A protein surface that mixes greasy and polar groups sets its partner a double problem: cover the nonpolar side chains closely, and leave no buried polar group without a hydrogen bond. The site considered here, on butyrate kinase from Mammaliicoccus sciuri, is such a surface. Its helices, strands and loops place aliphatic and aromatic side chains next to amides, hydroxyls and a run of carboxylates.

The target sequence, which may be one domain of the enzyme, is: MNKVVCNIGSNNTEYVLYNGNEKIIDKKLEKRKNYKLDSNQIINEAVNIAYSNGIYSFEIDEIDLVITK

The starting design is a helical minibinder of 88 residues: MTPREVRDAMYNYYNGRFQQILRENPGRTDPDIVLKVRVQLAFLVRAVEDFEENGENAPGRDEFLRKLQRLLARIGAKLDRLLEELAN

Predicted structure:
């Protein structure tokens, strides 16, 4: 089962792709000064990390958003 | 899983996920909960778009897509109403 966890922190975001319990890949992005983080941008990044591993968005079983300060 | 079983699982996930987030966070109006709800809607929109372009071409595909599009419209309308209520 494919899951993407989106960790939204104060200074960066991190997207982690899992297959079952196995971490496949992660990607960290720094927040830009004039950049507003919205739902479309979060989903674009999550879907793109899945695409890079041959997984279409409709093949993602869960996207989970974790927000930390 | 057969193609039909996969499509049924997709529908059940999207149909239930929106309601689950709201039920698990009753009375919360903070920006974090709003963002979580918006992310799930954006995910559904993107999944429907990708499935239209790249999904398995099997019997019942077009009817399944119409069901998902109607579900998306219903969830979007419910989200709009809830956000209006929560903004007050």
């Amino acid at each position: 089962m494919n899951k993407v966890v989106c960790n939204i922190g104060s200074n960066n975001t991190e997207y982690v792709l899992y297959n079952g319990n196995e971490k496949i890949i992660d990607k960290k992005l720094e927040k830009r000064k004039n950049y507003k983080l919205d739902s479309n941008q979060i989903i674009n990044e999550a879907v793109n990390i899945a695409y890079s591993n041959g997984i279409y968005s409709f093949e993602i079983d869960e996207i989970d958003l974790v927000i930390t300060k | 899983m057969t193609p039909r079983e996969v499509r049924d699982a997709m529908y059940n996930y999207y149909n239930g996920r929106f309601q689950q987030i709201l039920r698990e966070n009753p009375g919360r109006t903070d920006p974090d909960i709003v963002l979580k709800v918006r992310v799930q809607l954006a995910f559904l929109v993107r999944a429907v778009e990708d499935f239209e372009e790249n999904g398995e071409n099997a019997p019942g595909r077009d009817e399944f897509l119409r069901k998902l599009q109607r579900l998306l419209a219903r969830i979007g309308a419910k989200l709009d109403r809830l956000l209006e209520e929560l903004a007050n």

All the structures are computed, as is the direction of every change in binding, and none has been confirmed by measurement.

In the starting model, the binder's helix 2 does most of the work. Its Leu35, Val39 and Phe43 together cover target Ile42, Ile43, Ile60, Ile63 and Leu65, while its Ala47 and Phe51 meet target Phe58. Among the polar links, binder Gln40 hydrogen bonds to the backbone of target Ile63, binder Arg46 to target Asn44, and binder Asp50 to target Tyr51 and Ser57. Every mutation is made in the binder, and each mutant is compared with the baseline, the best design up to that point.

Ala73→Gly is predicted to improve binding. Neither residue at this helix 3 position has a steady contact with the target, although binder Lys36 now reaches target Ile67. Glycine usually destabilizes a helix, so the gain is unexpected, and the contacts offer no clear reason for it. The mutant becomes the baseline.

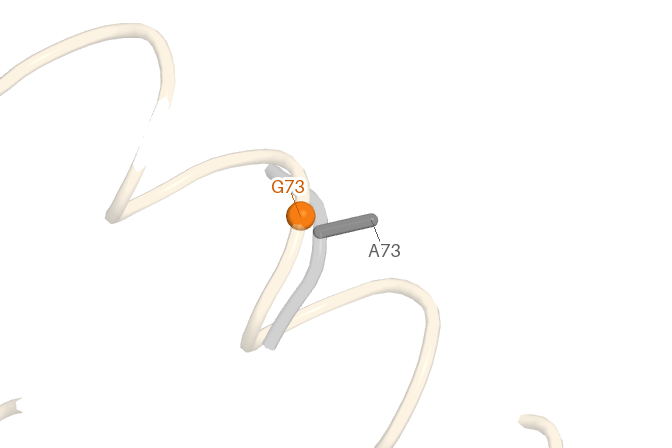
Ala73→Gly, with no target residue near enough to draw; in the close-ups the old side chain is gray, the new one orange and target residues blue. Each close-up shows one of several predicted models, with close polar atoms joined by dashes; the text goes by what most predictions agree on, which may be fewer bonds.

With Ala42→Val/Gly76→Ala, predicted affinity rises sharply. In helix 2, Ala42 touches target Ser39 and Ile43, whereas valine lies against Asn40 and Ile43. Position 76, in helix 3, has no steady contact either way. Elsewhere, binder Arg17 picks up target Glu62 and Asp64, binder Arg38 meets target Ser39, and binder Lys36 leaves target Leu65 and Ile67. Valine may fill the space against the target helix better, and alanine may stiffen helix 3, but their contributions cannot be separated. Both are carried forward.

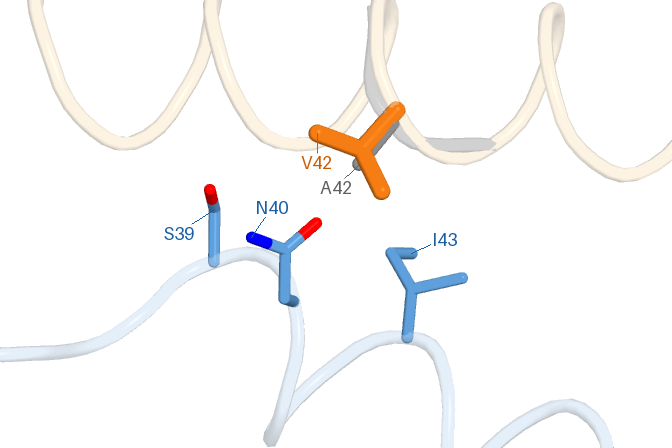
Ala42→Val beside target Ser39, Asn40 and Ile43.

Ala58→Ser is predicted to impair binding. This loop residue makes no lasting contact with the target before or after, and the only new contact, between binder Tyr13 and target Met1, does not explain the loss. Alanine stays.

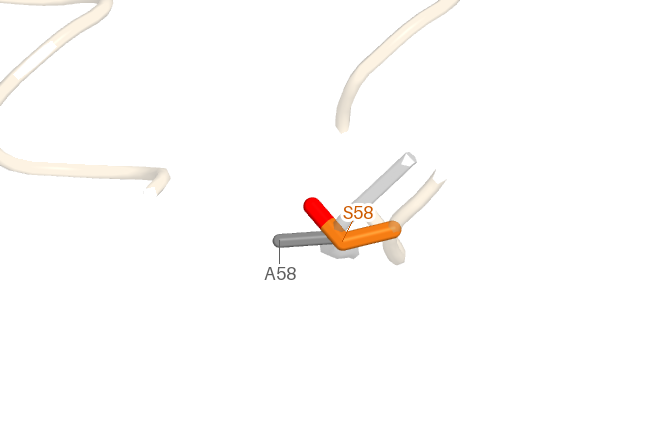
Ala58→Ser, with no target residue close enough to be drawn.

Predicted affinity falls steeply for Asn54→Tyr/Ala58→Ser. Tyrosine at this helix 2 position touches target Tyr56 and Phe58, just as asparagine does. Binder Tyr13 gains a hydrogen bond to the backbone of target Ile63, but binder Arg46 loses its backbone hydrogen bond with target Ser57, and binder Arg17 leaves target Glu62 and Asp64. Since the serine alone costs less, the tyrosine probably adds to the damage, perhaps because its bulk shifts the helix. Neither is kept.

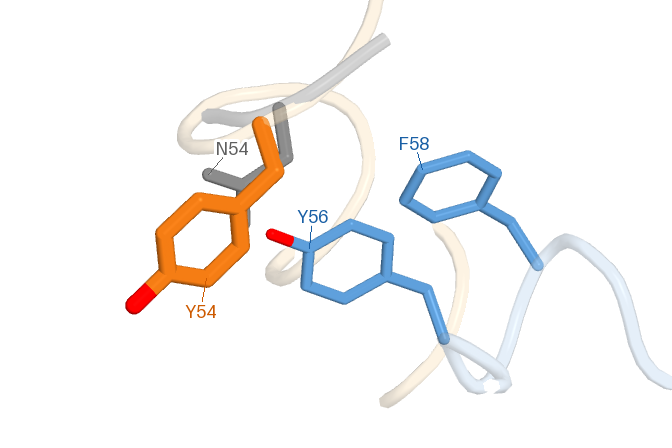
Asn54→Tyr with target Tyr56 and Phe58.

Leu35→Ile/Asp50→Ser is predicted to impair binding severely. In the baseline, Leu35 nestles among target Leu37, Ser39, Ile42 and Leu65, and Asp50 hydrogen bonds to target Ser57 beside Phe58. The mutant cannot be placed reliably on the target, so there are no new contacts to read. Isoleucine branches closer to the backbone than leucine, and serine lacks aspartate's reach and charge. Either could be responsible, and both are discarded.

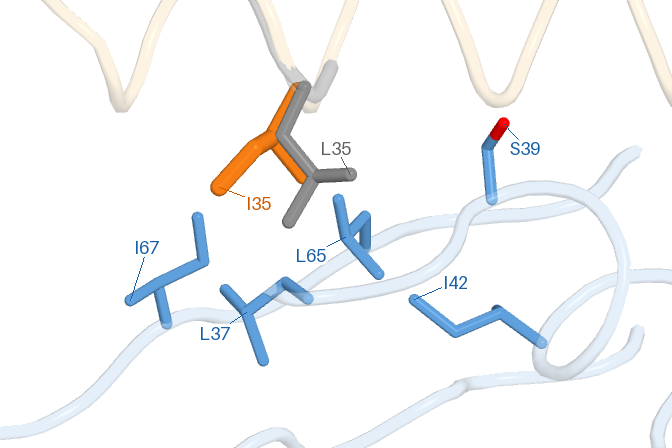
Leu35→Ile, laid onto the baseline pose, with target Leu37, Ser39, Ile42, Leu65 and Ile67.

Val42→Arg brings a large fall in predicted affinity. Valine sits against target Asn40 and Ile43, and with arginine no convincing complex emerges. A spot that accommodates alanine or valine probably has too little room for a long, charged side chain. The baseline keeps valine.

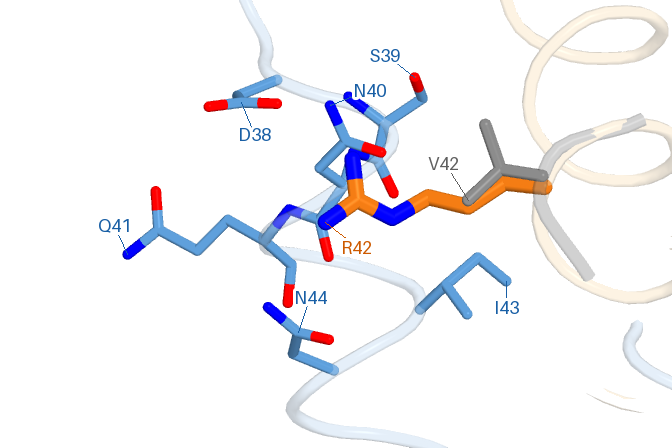
Val42→Arg, laid onto the baseline pose, near target Ser39, Asn40, Ile43 and Asn44.

Asn54→Gln, too, is predicted to impair binding greatly. The amide is retained and only a methylene added, yet the contact with target Tyr56 and Phe58 gives way to an uncertain binding mode. Together with the tyrosine mutant, this suggests that position 54 tolerates extra length poorly. Asparagine remains.

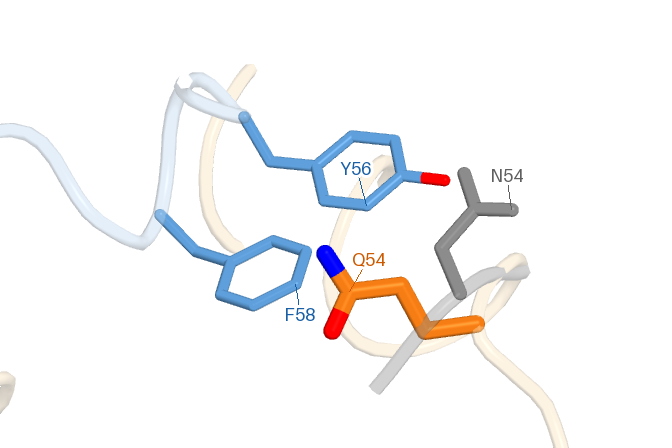
Asn54→Gln, laid onto the baseline pose, next to target Tyr56 and Phe58.

For Phe51→Met, predicted affinity drops a long way. Binder Phe51 rests against target Phe58, ring against ring, and the mutant has no dependable docked position. Methionine is also hydrophobic, but its flexible chain presumably cannot replace a flat, rigid surface. The mutation is dropped.

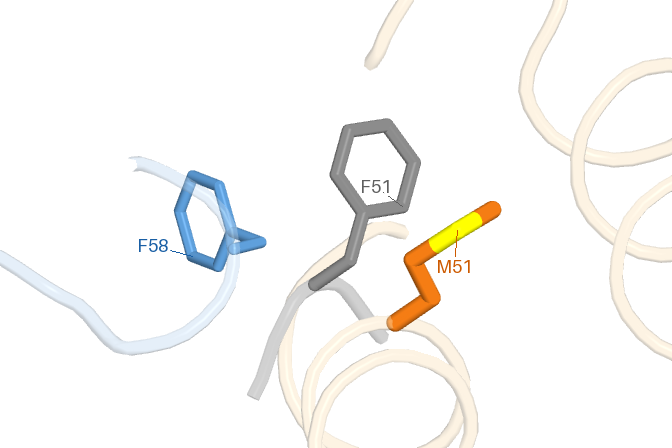
Phe51→Met, laid onto the baseline pose, with target Phe58.

Phe43→Val is predicted to be very damaging to binding. From the middle of helix 2, the phenylalanine spans target Ile43, Ile60 and Ile63. With valine the model finds no trustworthy complex, plausibly because so short a side chain leaves this hydrophobic patch unfilled. Phenylalanine is retained.

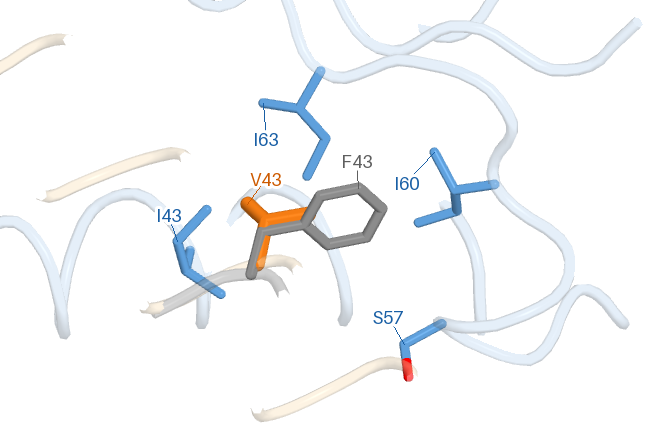
Phe43→Val, laid onto the baseline pose, facing target Ile43, Ser57, Ile60 and Ile63.

With Phe43→Leu, predicted affinity again falls far below the baseline. Leucine reaches farther than valine and suits a helix well, but it also yields no reliable placement over the target's isoleucines. Hydrophobicity alone seems insufficient here, with the size or shape of the ring mattering as well. The baseline stands.

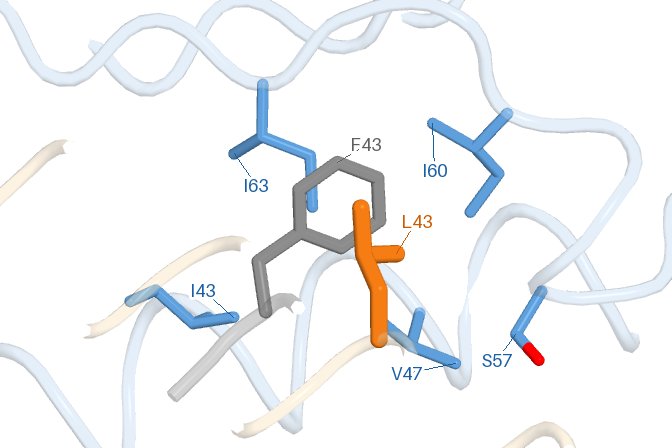
Phe43→Leu among target Ile43, Val47, Ser57, Ile60 and Ile63.

Leu35→Met/Arg46→Glu is predicted to impair binding heavily. The mutations replace the leucine that covers target Ile42 and Leu65, and the arginine that lies along target Val47 and hydrogen bonds to Asn44 and Ser57. How the mutant would dock is unclear. Glutamate cannot donate hydrogen bonds as arginine does, and it brings negative charge toward an acidic target, but methionine may share the blame. Both are set aside.

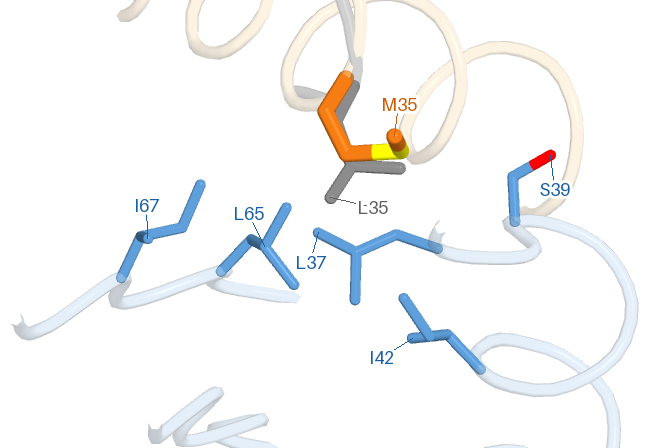
Leu35→Met, laid onto the baseline pose, with target Leu37, Ser39, Ile42, Leu65 and Ile67.

A large loss of predicted affinity follows Asn12→Asp/Phe43→Arg. Asn12, in helix 1, has no steady target contact, whereas Phe43 is central to the interface, and the mutant lacks a credible bound arrangement. Burying a charge among isoleucines is costly, so arginine is the likelier cause, in keeping with the other replacements of this ring. The aspartate is not tested alone, and neither is adopted.

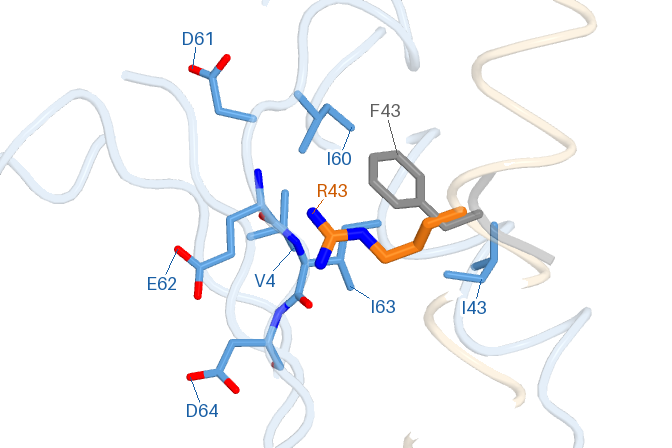
Phe43→Arg, laid onto the baseline pose, with target Ile43, Ile60, Asp61, Glu62 and Ile63.

Met10→Leu leaves predicted affinity about the same. Methionine, in helix 1, only grazes target Phe58, and leucine makes no persistent contact. Binder Ala58 and Phe64 now touch that ring, while binder Arg17 loses a salt bridge to target Glu62. Position 10 appears peripheral, and with nothing gained, methionine stays.

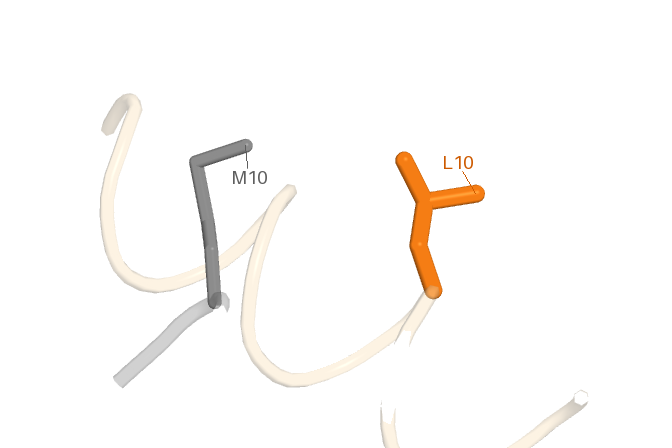
Met10→Leu, with the old binder laid onto the new pose and no target residue near enough to draw.

Predicted affinity falls drastically with Tyr13→Glu. The tyrosine, also in helix 1, leans on target Asp61, and the mutant has no well-defined position on the target. Repulsion from target Asp61 and Glu62 is a reasonable explanation, though losing the ring could also disturb the binder's own packing. Tyrosine is kept.

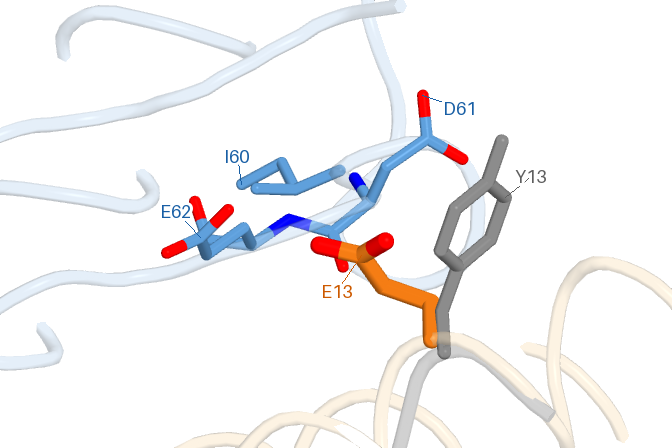
Tyr13→Glu, laid onto the baseline pose, near target Ile60, Asp61 and Glu62.

Phe64→Tyr is predicted to improve binding. In this comparison neither ring, on helix 3, holds a steady contact with the target. The new contacts are in helix 1, where binder Met10 meets target Asp61 and binder Tyr13 meets target Met1. These do not reveal what the added hydroxyl contributes. The mutant is the new baseline.

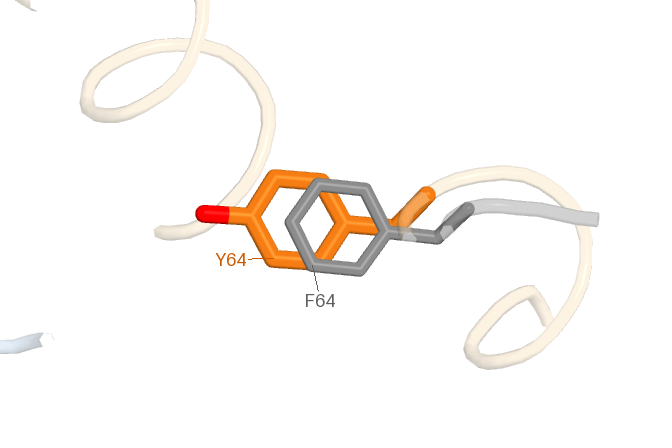
Phe64→Tyr, with no target residue close enough to appear.

With Asp32→Asn, predicted affinity rises. Both side chains, early in helix 2, touch target Ile67, but the amide gives up aspartate's salt bridge to target Lys69. Binder Lys36, Val42 and Arg46 gain contacts with target Leu65, Ser39 and Ile43, respectively, while binder Met10 and Tyr13 lose theirs. A neutral group may sit more comfortably beside isoleucine, and an exposed salt bridge is often worth little. Asparagine joins the baseline.

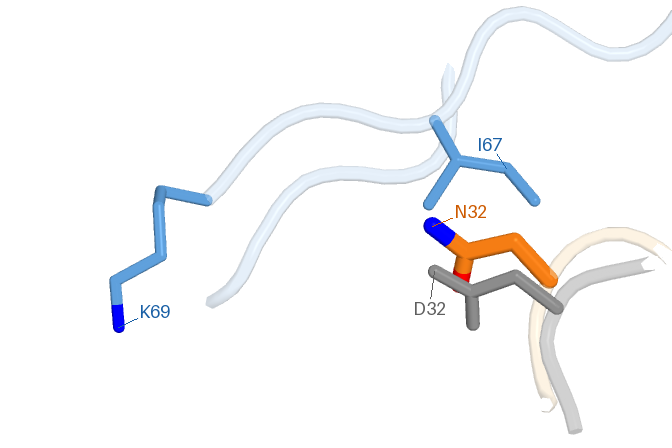
Asp32→Asn alongside target Ile67 and Lys69.

Val42→Ala/Arg46→Val is predicted to impair binding profoundly. In the baseline, Val42 covers target Ser39, Asn40 and Ile43, while Arg46 runs along target Ile43 and Val47 and hydrogen bonds to Asn44. With both shortened, no reliable complex is found. Earlier designs dock with alanine at 42, which casts suspicion on the loss of arginine, although the pairing prevents a firm assignment. Neither mutation is retained.

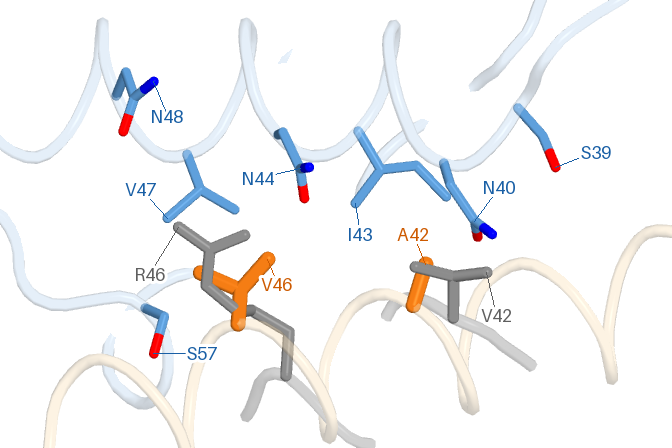
Val42→Ala/Arg46→Val with target Ser39, Asn40, Ile43, Asn44 and Val47.

Gln69→Leu makes no appreciable difference to predicted affinity. Neither side chain at this helix 3 position engages the target, so extra hydrophobic surface presumably has nothing there to bury. Glutamine remains.

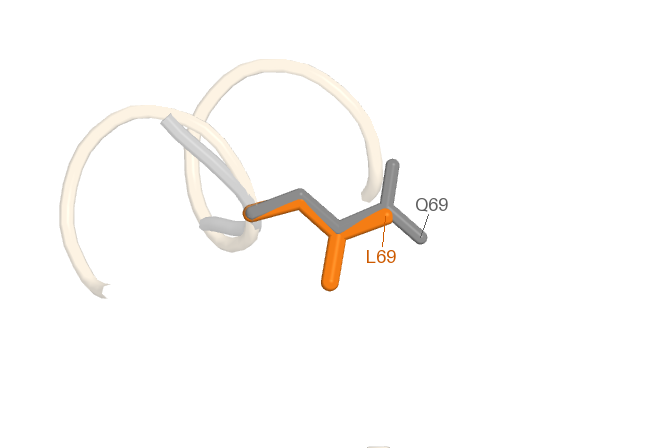
Gln69→Leu, with no target residue within drawing range.

After Leu71→Val, predicted affinity is essentially unchanged. Leucine, in helix 3, rests on target Phe58, whereas valine only brushes the stretch from Phe58 to Asp61. The salt bridge to target Asp61 passes from binder Arg74 to Arg70, and binder Arg46 regains its backbone hydrogen bond with target Ser57. Such adjustments may offset the looser packing. The baseline keeps leucine.

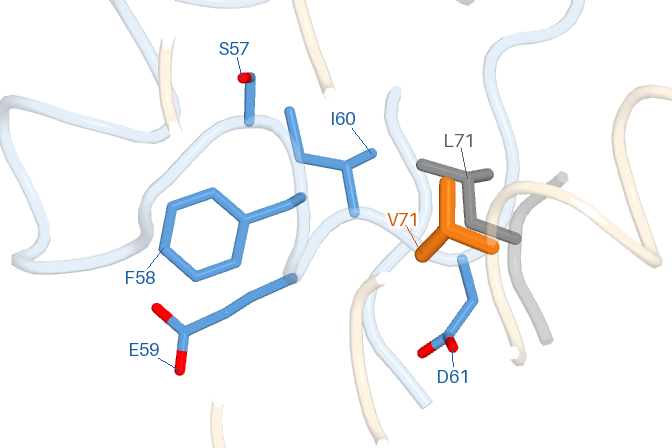
Leu71→Val near target Ser57, Phe58, Glu59, Ile60 and Asp61.

The best design overall therefore carries Asp32→Asn/Ala42→Val/Phe64→Tyr/Ala73→Gly/Gly76→Ala, and its predicted affinity is far above that of the start.

Its sequence is: MTPREVRDAMYNYYNGRFQQILRENPGRTDPNIVLKVRVQLVFLVRAVEDFEENGENAPGRDEYLRKLQRLLGRIAAKLDRLLEELAN

The model of this complex is confident, and it shows helix 3 supporting helix 2. Here binder Tyr64 does touch the target, at Tyr56, Phe58 and Glu59, although the earlier comparison shows no such steady contact. Binder Leu68 and Leu71 also meet target Phe58. Salt bridges join binder Lys67 to target Glu59, binder Arg74 to target Asp61, and binder Lys78 to target Glu62 and Asp64.

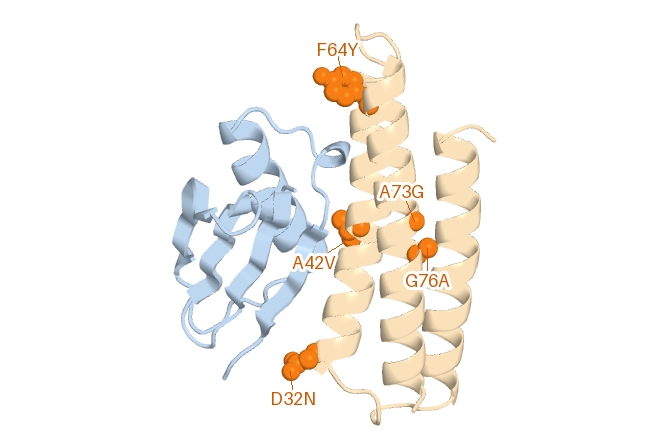
The whole final complex, with the target pale blue, the binder pale orange and the side chains that differ from the start as orange spheres.

For this target, the predictions favor a closely fitted helix 2. They most clearly prefer phenylalanine at binder position 43, over the target's isoleucine cluster, and at 51, against target Phe58. They favor a compact nonpolar residue such as valine at 42, a short amide at 54 and neutral asparagine at 32. Leu35, Arg46 and Asp50 in the binder are worth preserving, though the evidence comes only from double mutants, and its Val39, Gln40 and basic helix 3 residues make good modelled contacts that remain untested. Beyond helix 2, the predictions prefer tyrosine at 13 and 64 and alanine at 58, while the substitutions tried at 10, 69 and 71 matter little. What they argue against is replacing the interface phenylalanines with aliphatic chains, putting long side chains at 42 or 54, and bringing a charge into the hydrophobic patch or a carboxylate up to the target's acidic stretch.